Designing a nanobody against a DUF4019 domain-containing protein

The target is a DUF4019 domain-containing protein from Novosphingobium; the sequence shown may be one domain of it.

Target: MEYLGSGPIDWLCSAEAFLALVDRDDWAASWQATHKSFQLLNTVDWWAKASEGVRGRVGKPITRRLEKVDFTPAPPNGYWTVTFKARYAKAGDVTETLQMASEDGGWKVTAITVE

Starting nanobody, numbered sequentially along the chain: EVQLVESGGGLVQPGGSLRLSCAASGRTISSYAMAWFRQAPGQEREFVAGIRRSDDSTLYADSVRGRFTNSRDNSKNTLYLQMNSLRAEDTAVYYCAASSKRYFISSFTETTMDYWGQGTLVTVSS

Predicted complex (target, then binder):
């Protein structure tokens, strides 16, 4: 069983765990898994409503594959950008990008975009 | 593609007001999440204010909340930043930015924004 931040690719595991919650439409749990900076900008209620809206427009997730990862050195511990190519039932092919930052010995989502 | 041009910067005394404009061309701003960032000398560019595409909700950095108002006028294809109660620490180059992330953007960062204006200088000095 892997704890937060216990492995050399723990930011990737955290990104994938976050997306698994999103794929199940568990907006409350996915919000809880985000970085404090994300939570300051986005209330859980906004996140749930916005995410339901996006799900309605893109449809159900079908496939996802990791495309690339990039590290940006910045205080305090840098950021990982994790890019997935995904297919959704209504939208077809999209690019999902997550920004990960350190928090309390682990990595948490600070931003997500879908294009 | 969208092109963004900021205007309205200048010199103002502490406590004063300025209104910045970001005129867009090429595409309508209603298609984009839009934001203002600023960069003081020797500092990283920081988020100031944003308007989400999905619901037109506005977000503000804590340092400007209650003093700045972000709005857009789709008929003029222009984003505005009304800055009141200006302080010396508001001195910076202000940038307008837009995101073409078609389906979703959660946060306003340099990595989530796709298009940037050239900037307009605001100096708050006594």
């Amino acid at each position: 069983m892997e704890y937060l931040g216990s492995g050399p690719i723990d930011w990737l595991c955290s990104a994938e765990a976050f997306l698994a919650l999103v794929d199940r439409d568990d907006w409350a749990a996915s919000w809880q898994a985000t970085h404090k900076s994300f939570q300051l900008l986005n209330t859980v209620d906004w996140w749930a409503k916005a995410s339901e809206g996006v799900r309605g427009r893109v449809g159900k997730p079908i496939t996802r594959r990791l495309e690339k990862v990039d590290f940006t050195p910045a205080p305090p511990n840098g950021y990982w950008t994790v890019t997935f190519k995904a297919r959704y039932a209504k939208a077809g092919d999209v690019t999902e990008t997550l920004q990960m930052a350190s928090e309390d010995g682990g990595w948490k989502v600070t931003a997500i975009t879908v294009e | 593609e969208v092109q963004l041009v900021e205007s309205g910067g200048g010199l103002v005394q502490p406590g004063g007001s300025l209104r910045l404009s970001c005129a867009a061309s090429g595409r309508t701003i209603s298609s984009y999440a839009m934001a203002w960032f600023r960069q003081a000398p020797g500092q990283e560019r920081e988020f100031v204010a944003g308007i989400r595409r999905s619901d037109d909700s506005t977000l503000y950095a804590d340092s400007v909340r209650g003093r700045f108002t972000n709005s857009r006028d789709n008929s003029k294809n222009t984003l505005y930043l009304q800055m009141n109660s200006l302080r010396a620490e508001d001195t910076a180059v202000y940038y307008c930015a837009a995101s073409s992330k078609r389906y979703f953007i959660s946060s306003f960062t340099e990595t989530t924004m796709d298009y940037w204006g050239q900037g307009t200088l605001v100096t708050v000095s006594s």

The structures and the binding outcomes below are all computed, the outcomes from predicted interface scores, and nothing here has been measured.

Variant 1. The mutation is serine in place of Arg52, in CDR2, and it underperforms the starting design in silico. Arg52 hydrogen-bonds to the backbone of the target's Leu41 and to target Asn42, and packs against target Trp46. The model gives no dependable placement for Ser52. Serine is probably too short to do all of this. The starting design remains the best so far.

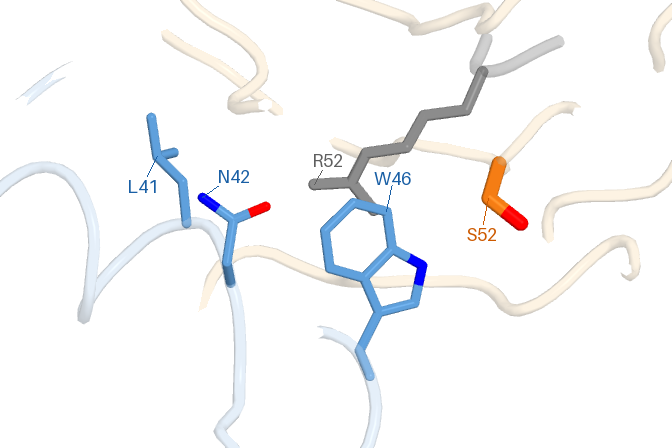
Close-up of serine in place of Arg52, with the old side chain gray, the new one orange and the target's Leu41, Asn42 and Trp46 blue. Each close-up shows one of several predicted models, with close polar atoms joined by dashes; the text goes by what most predictions agree on, which may be fewer bonds.

Variant 2. Here methionine takes the place of Ser107, in CDR3, and the variant comes out behind in the prediction. Ser107 hydrogen-bonds to the backbone of target Thr110 and rests on target Ala111. Where Met107 would sit is unclear, but it is larger and has no hydroxyl, so the hydrogen bond is probably lost. The best design so far is unchanged.

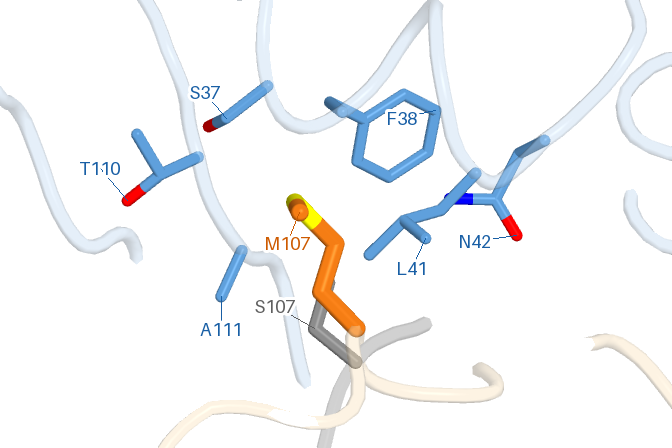
Close-up of methionine in place of Ser107, with the target's Ser37, Phe38, Leu41, Asn42, Thr110 and Ala111.

Variant 3. Glycine in place of Ile105, in CDR3, is predicted to improve binding by a large margin, and this variant becomes the best design so far. Ile105 packs on target Thr113; Gly105 instead pairs backbone to backbone with target Ile112. Binder Phe104 gains a backbone pairing with Ile112 too, and binder Tyr103 now packs on target Ala111 and Thr113. In exchange, Lys101 loses its packing on target Thr113 and Glu115, and Tyr103 its backbone hydrogen bond to target Arg57. Having no side chain, glycine may let the loop settle differently against the target strand.

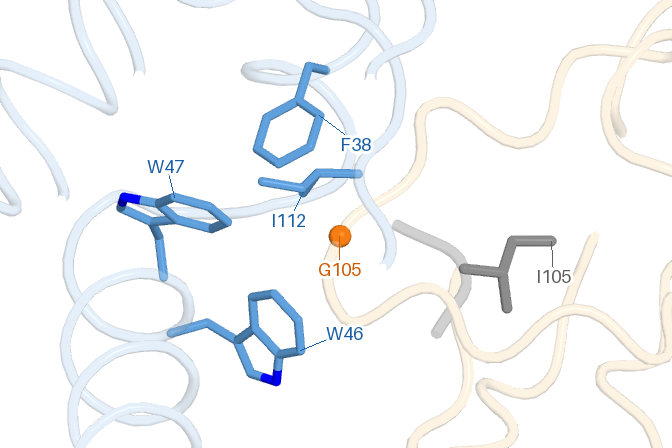
Close-up of glycine in place of Ile105, the old binder laid onto the new pose, with the target's Phe38, Trp46, Trp47 and Ile112.

Variant 4. Two mutations come together, tyrosine in place of Phe104 and valine in place of Gly105, and the variant is far behind the best design so far in the prediction. Phe104 packs on target Trp47, Val54, Ile112 and Val114, and both residues pair through their backbones with Ile112. The variant's own contacts can't be read with confidence. Valine restores bulk at 105, which is a plausible cause, but the pair doesn't show which mutation does the harm. The glycine design stays.

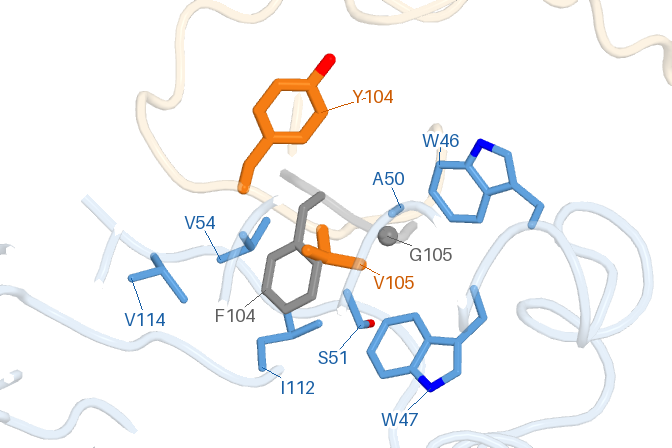
Close-up of tyrosine in place of Phe104 and valine in place of Gly105, with the target's Trp46, Trp47, Ala50, Ser51, Val54, Ile112 and Val114.

Variant 5. Arginine in place of Lys101, in CDR3, is predicted to bind about as well as the best design so far, which is kept. Lys101 only grazes target Glu115, and Arg101 only grazes target Thr113. Both side chains are long and positively charged, so little probably changes.

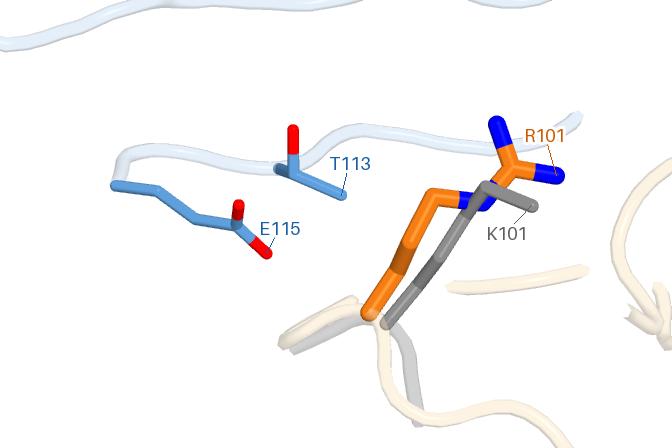
Close-up of arginine in place of Lys101, with the target's Thr113 and Glu115.

Variant 6. With arginine in place of Phe104, the variant outperforms the best design so far in silico and replaces it. Arg104 still packs on target Trp47, Val54 and Ile112 and keeps the backbone pairing with Ile112. It no longer packs on target Val114, but it adds packing on target Ser51 and a hydrogen bond to it. Lys101 also regains packing on target Thr113. A side chain that can both pack and hydrogen-bond seems to suit this spot.

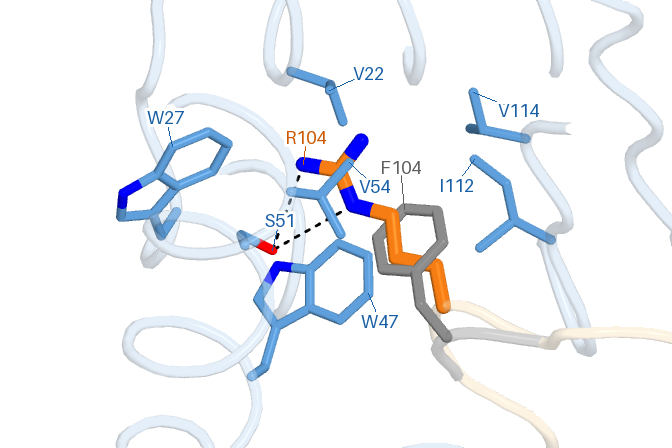
Close-up of arginine in place of Phe104, with the target's Val22, Trp27, Trp47, Ser51, Val54, Ile112 and Val114.

Variant 7. Tryptophan in place of Thr111, late in CDR3, leaves predicted binding about the same, and the best design so far stays. Thr111 packs on target Tyr79 and hydrogen-bonds to target Gln99. Trp111 gives up that hydrogen bond but packs on target Thr72, Ala74 and Tyr79, while binder Arg102 gains a backbone pairing with target Val114 and packing on Glu115. Extra aromatic surface may simply offset the lost polar contact.

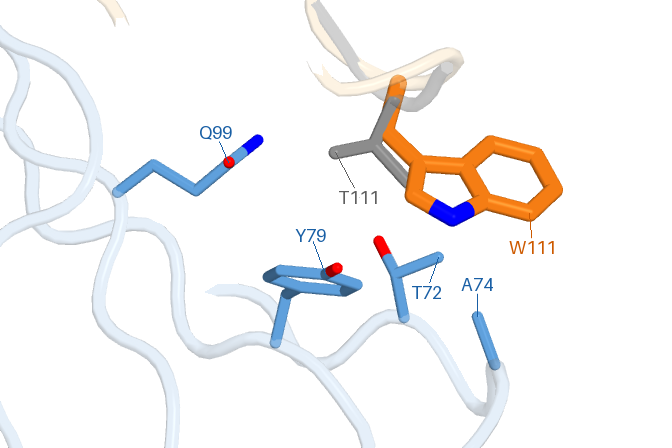
Close-up of tryptophan in place of Thr111, with the target's Thr72, Ala74, Tyr79 and Gln99.

Variant 8. Tryptophan in place of Arg52 is predicted to impair binding severely, so the best design so far stands. Arg52 still holds the backbone of target Leu41, target Asn42 and target Trp46. The model doesn't settle on a position for Trp52. The new side chain is large but uncharged, and bulk alone probably can't replace arginine's hydrogen bonds.

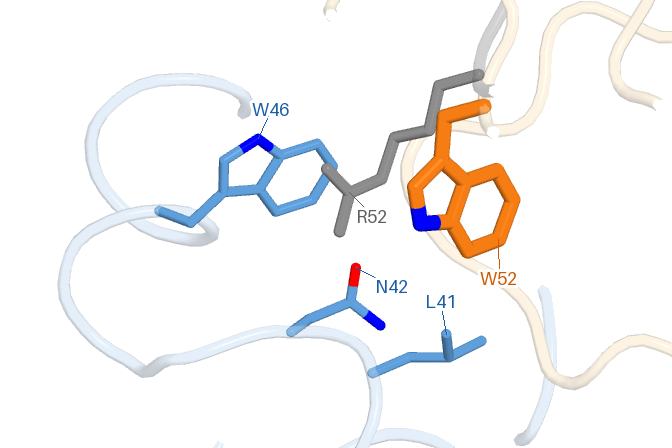
Close-up of tryptophan in place of Arg52, with the target's Leu41, Asn42 and Trp46.

Variant 9. Tyrosine replaces both Arg52 and Ser107, and the variant falls far behind in the prediction; the best design so far is retained. Ser107 now hydrogen-bonds to target Ser37 and to the backbones of target Phe38 and Thr110, pairs backbone to backbone with Thr110, and packs on Ser37 and Thr110. Neither tyrosine is placed reliably. Tyrosine is much bulkier than serine and lacks arginine's charge, so either mutation could be at fault.

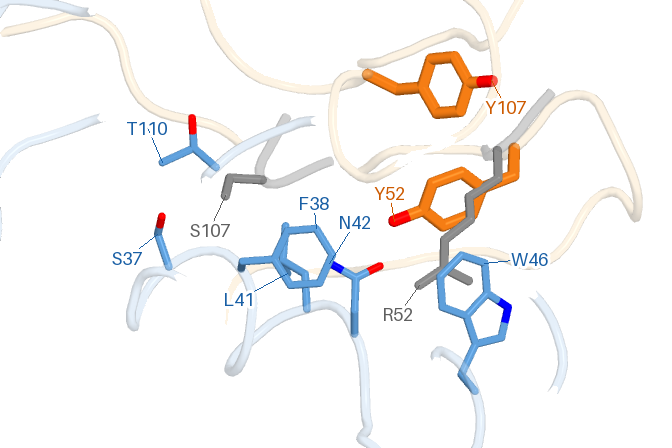
Close-up of tyrosine in place of Ser107 and of Arg52, the variant laid onto the earlier design's pose, with the target's Ser37, Phe38, Leu41, Asn42, Trp46 and Thr110.

Variant 10. Tryptophan in place of Ser106, in CDR3, underperforms by a wide margin in silico, and the best design so far holds. Position 106 keeps its backbone hydrogen bond to target Asn42, and Trp106 adds packing on target Ala111. Elsewhere, binder Leu59 gains packing on target Leu41 and Thr111 on target Thr72, while Lys101 loses Thr113. These contacts don't explain so large a drop.

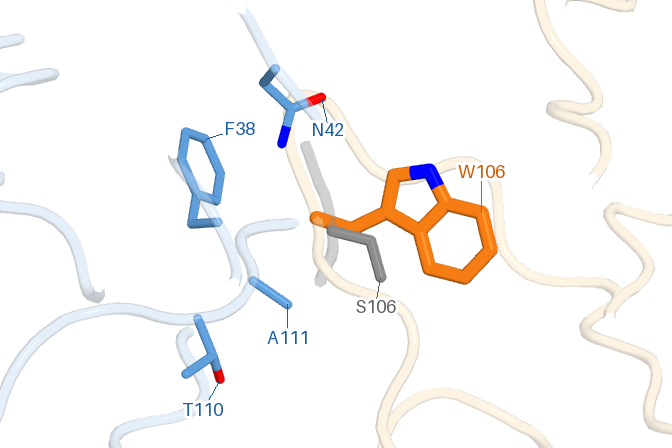
Close-up of tryptophan in place of Ser106, with the target's Phe38, Asn42, Thr110 and Ala111.

Variant 11. Leucine in place of Phe108, in CDR3, is predicted to weaken binding greatly, and the best design so far carries on. Both side chains pack on target Leu41. Around them, Ser107 loses its packing on target Thr110 and Thr109 its hydrogen bond to target Gln99. Leucine is smaller and not aromatic, so it may support the loop less well.

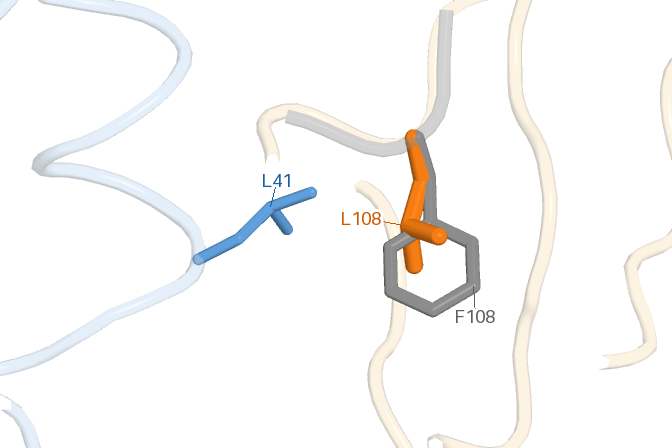
Close-up of leucine in place of Phe108, with the target's Leu41.

Variant 12. Isoleucine in place of Thr109, in CDR3, also comes out far behind, leaving the best design so far in place. Thr109 packs on target Tyr79 and hydrogen-bonds to target Gln99. Ile109 packs on Tyr79 and Thr110 but has no hydroxyl to keep the hydrogen bond, a likely part of the loss. Arg52 shifts too, losing target Asn42 and Trp46 for target Leu41 and the backbone of Leu40; binder Ala33 gains packing on Leu41 as Phe47 loses it.

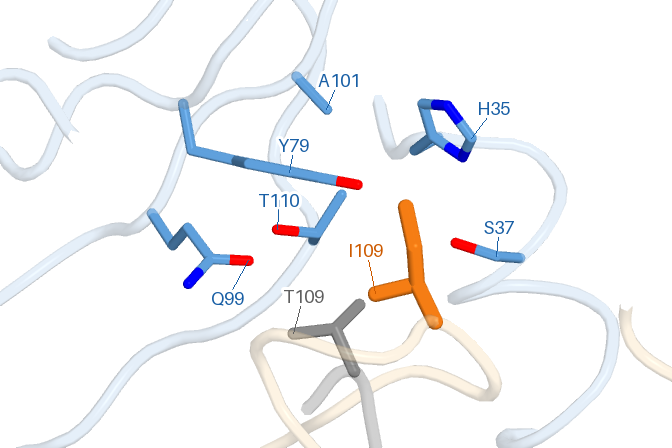
Close-up of isoleucine in place of Thr109, with the target's His35, Ser37, Tyr79, Gln99, Ala101 and Thr110.

Variant 13. Serine in place of Thr111 makes no real difference to predicted binding, and the best design so far is kept. Ser111 retains the hydrogen bond to target Gln99 but loses the packing on target Tyr79. Serine keeps threonine's hydroxyl and drops only a methyl group, which fits a small effect.

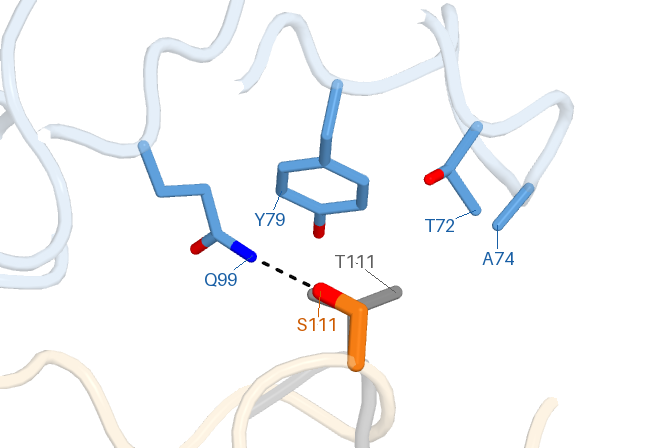
Close-up of serine in place of Thr111, with the target's Thr72, Ala74, Tyr79 and Gln99.

Variant 14. Serine in place of Arg52 is joined by tryptophan in place of Tyr103, in CDR3, and predicted binding is badly impaired. The best design so far remains. Tyr103 packs on target Ala111 and Thr113, and Arg52 makes its usual contacts; neither replacement has a trustworthy position. Ser52 already does worse alone in the starting design, so the effect of Trp103 stays unknown.

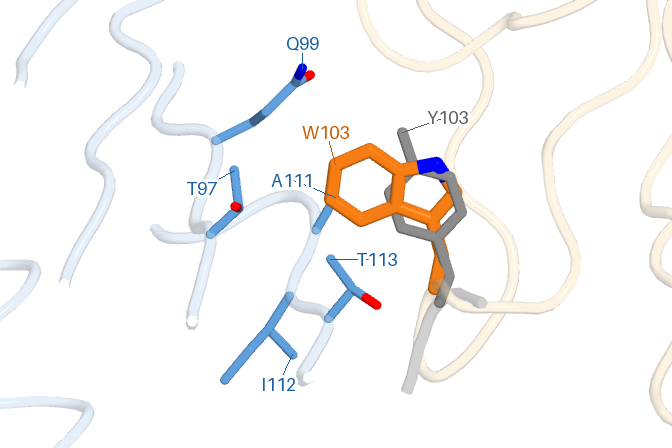
Close-up of tryptophan in place of Tyr103, with the target's Thr97, Gln99, Ala111, Ile112 and Thr113.

Variant 15. Asparagine in place of Arg102, in CDR3, performs on a par with the best design so far in silico, and that design is kept. Arg102 makes only marginal contact with target Ile112, Thr113, Val114 and Glu115; Asn102 touches Thr113 just as lightly. Binder Leu59 gains packing on target Leu41. With so little contact to lose, a shorter, uncharged residue is probably tolerated.

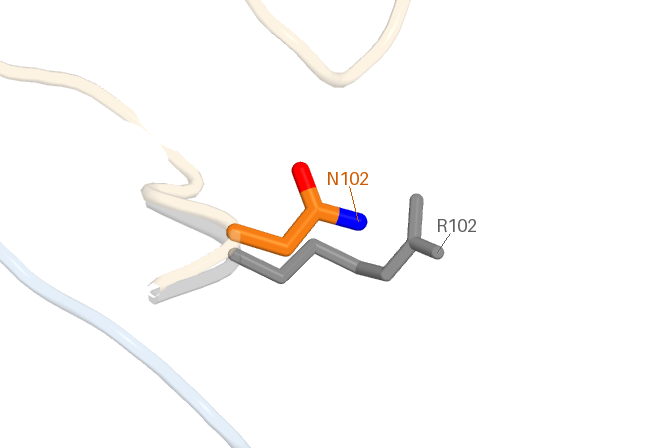
Close-up of asparagine in place of Arg102, with no target residue close enough to be drawn.

Variant 16. Arginine in place of Lys101 comes with tryptophan in place of Arg104, and together they outperform the best design so far in silico, so this variant takes over. Lys101 packs on target Thr113, whereas Arg101 only skims Glu115. Trp104 keeps the hydrogen bond to target Ser51, the backbone pairing with Ile112 and the packing on Trp47, Ser51, Val54 and Ile112, and adds target Val22, Trp27 and Val114. Its large aromatic surface suits these mostly nonpolar neighbors. Arg101 alone changes little in an earlier design, which points toward Trp104 without proving it.

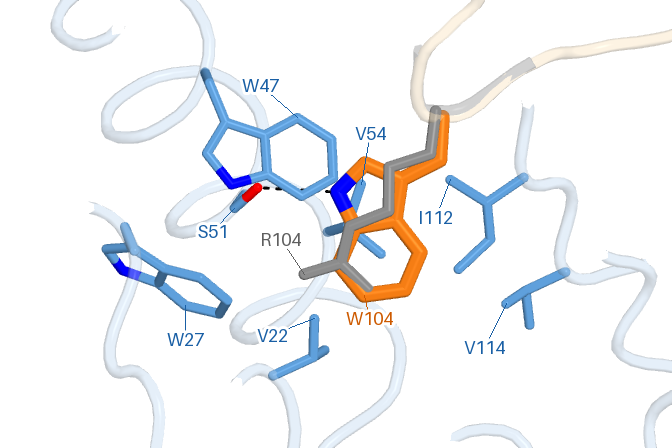
Close-up of tryptophan in place of Arg104, with the target's Val22, Trp27, Trp47, Ser51, Val54, Ile112 and Val114.

Variant 17. Histidine replaces Phe108 and isoleucine replaces Thr111, and the variant trails far behind in the prediction; the best design so far is unchanged. Phe108 packs on target Leu41, but His108 packs on target Ser37 and hydrogen-bonds to its backbone instead. Ile111 packs on target Thr72, Tyr79 and Gln99 without Thr111's hydrogen bond to Gln99, and Thr109 loses its own bond to Gln99. Histidine is more polar than phenylalanine, a possible cause, but the two mutations aren't separated.

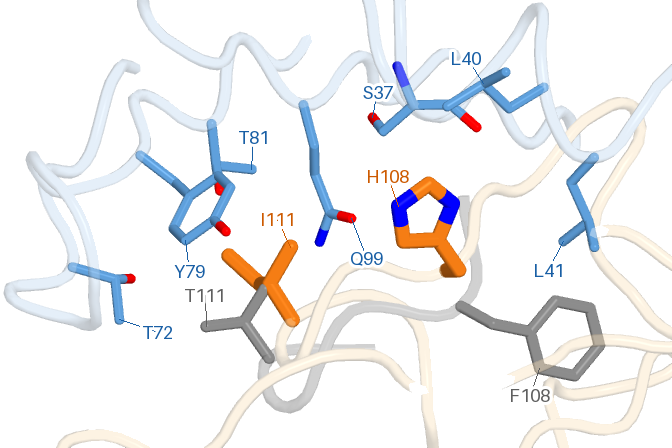
Close-up of isoleucine in place of Thr111 and histidine in place of Phe108, with the target's Ser37, Leu40, Leu41, Tyr79, Thr72, Thr81 and Gln99.

Variant 18. Isoleucine in place of Arg52 and threonine in place of Ser106 together are predicted to impair binding heavily, and the best design so far stands. Ile52 still packs on target Trp46 but, being nonpolar, loses the hydrogen bonds to target Asn42 and the Leu41 backbone. Thr106 keeps the backbone hydrogen bond to Asn42. Binder Asp55 loses its hydrogen bond to Trp46, and Thr111 its packing on target Tyr79. The loss of arginine is a likely contributor, though threonine's share is unknown.

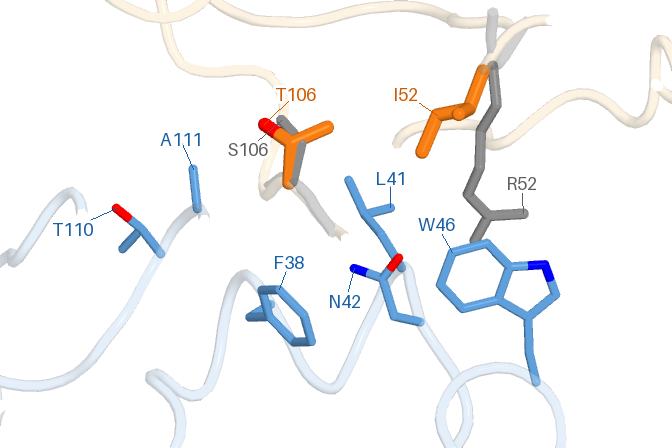
Close-up of threonine in place of Ser106 and isoleucine in place of Arg52, with the target's Phe38, Leu41, Asn42, Trp46, Thr110 and Ala111.

The overall best is variant 16, which differs from the starting design by arginine at 101, tryptophan at 104 and glycine at 105, and is predicted to bind far better than that design.

Final nanobody: EVQLVESGGGLVQPGGSLRLSCAASGRTISSYAMAWFRQAPGQEREFVAGIRRSDDSTLYADSVRGRFTNSRDNSKNTLYLQMNSLRAEDTAVYYCAASSRRYWGSSFTETTMDYWGQGTLVTVSS

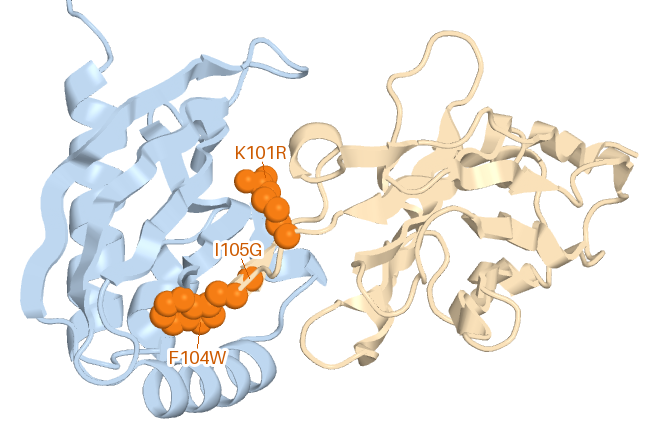
The whole final complex, with the target pale blue, the binder pale orange and the side chains that differ from the start shown as orange spheres.

What this target wants from a binder, as the predictions favor it, is a CDR3 that pairs with the target strand around Ile112 and fills the nonpolar surface beside it. Position 105 favors glycine: isoleucine does much worse, and valine fails in a pair. Position 104 favors a large side chain that packs around target Trp47 and Val54 and hydrogen-bonds to Ser51. Arginine beats phenylalanine there, and tryptophan, tested alongside Arg101, goes further.

In CDR2, position 52 favors arginine, which reaches target Asn42, Trp46 and the Leu41 backbone. Serine and tryptophan each do worse alone, and tyrosine and isoleucine fail in pairs. Avoid trading its charge for bulk or grease.

Small polar residues suit the next stretch of CDR3. Keep serine at 107, where methionine does worse, and at 106, where tryptophan does much worse for unclear reasons. Keep threonine at 109, where isoleucine loses the hydrogen bond to target Gln99. Between them, position 108 favors phenylalanine over leucine, and histidine fails in a pair.

The edge of the site is more forgiving. Position 111 accepts threonine, serine or tryptophan, position 101 lysine or arginine, and position 102 arginine or asparagine, all with little predicted change. Tyr103 remains an open question, since its only replacement comes with the loss of Arg52.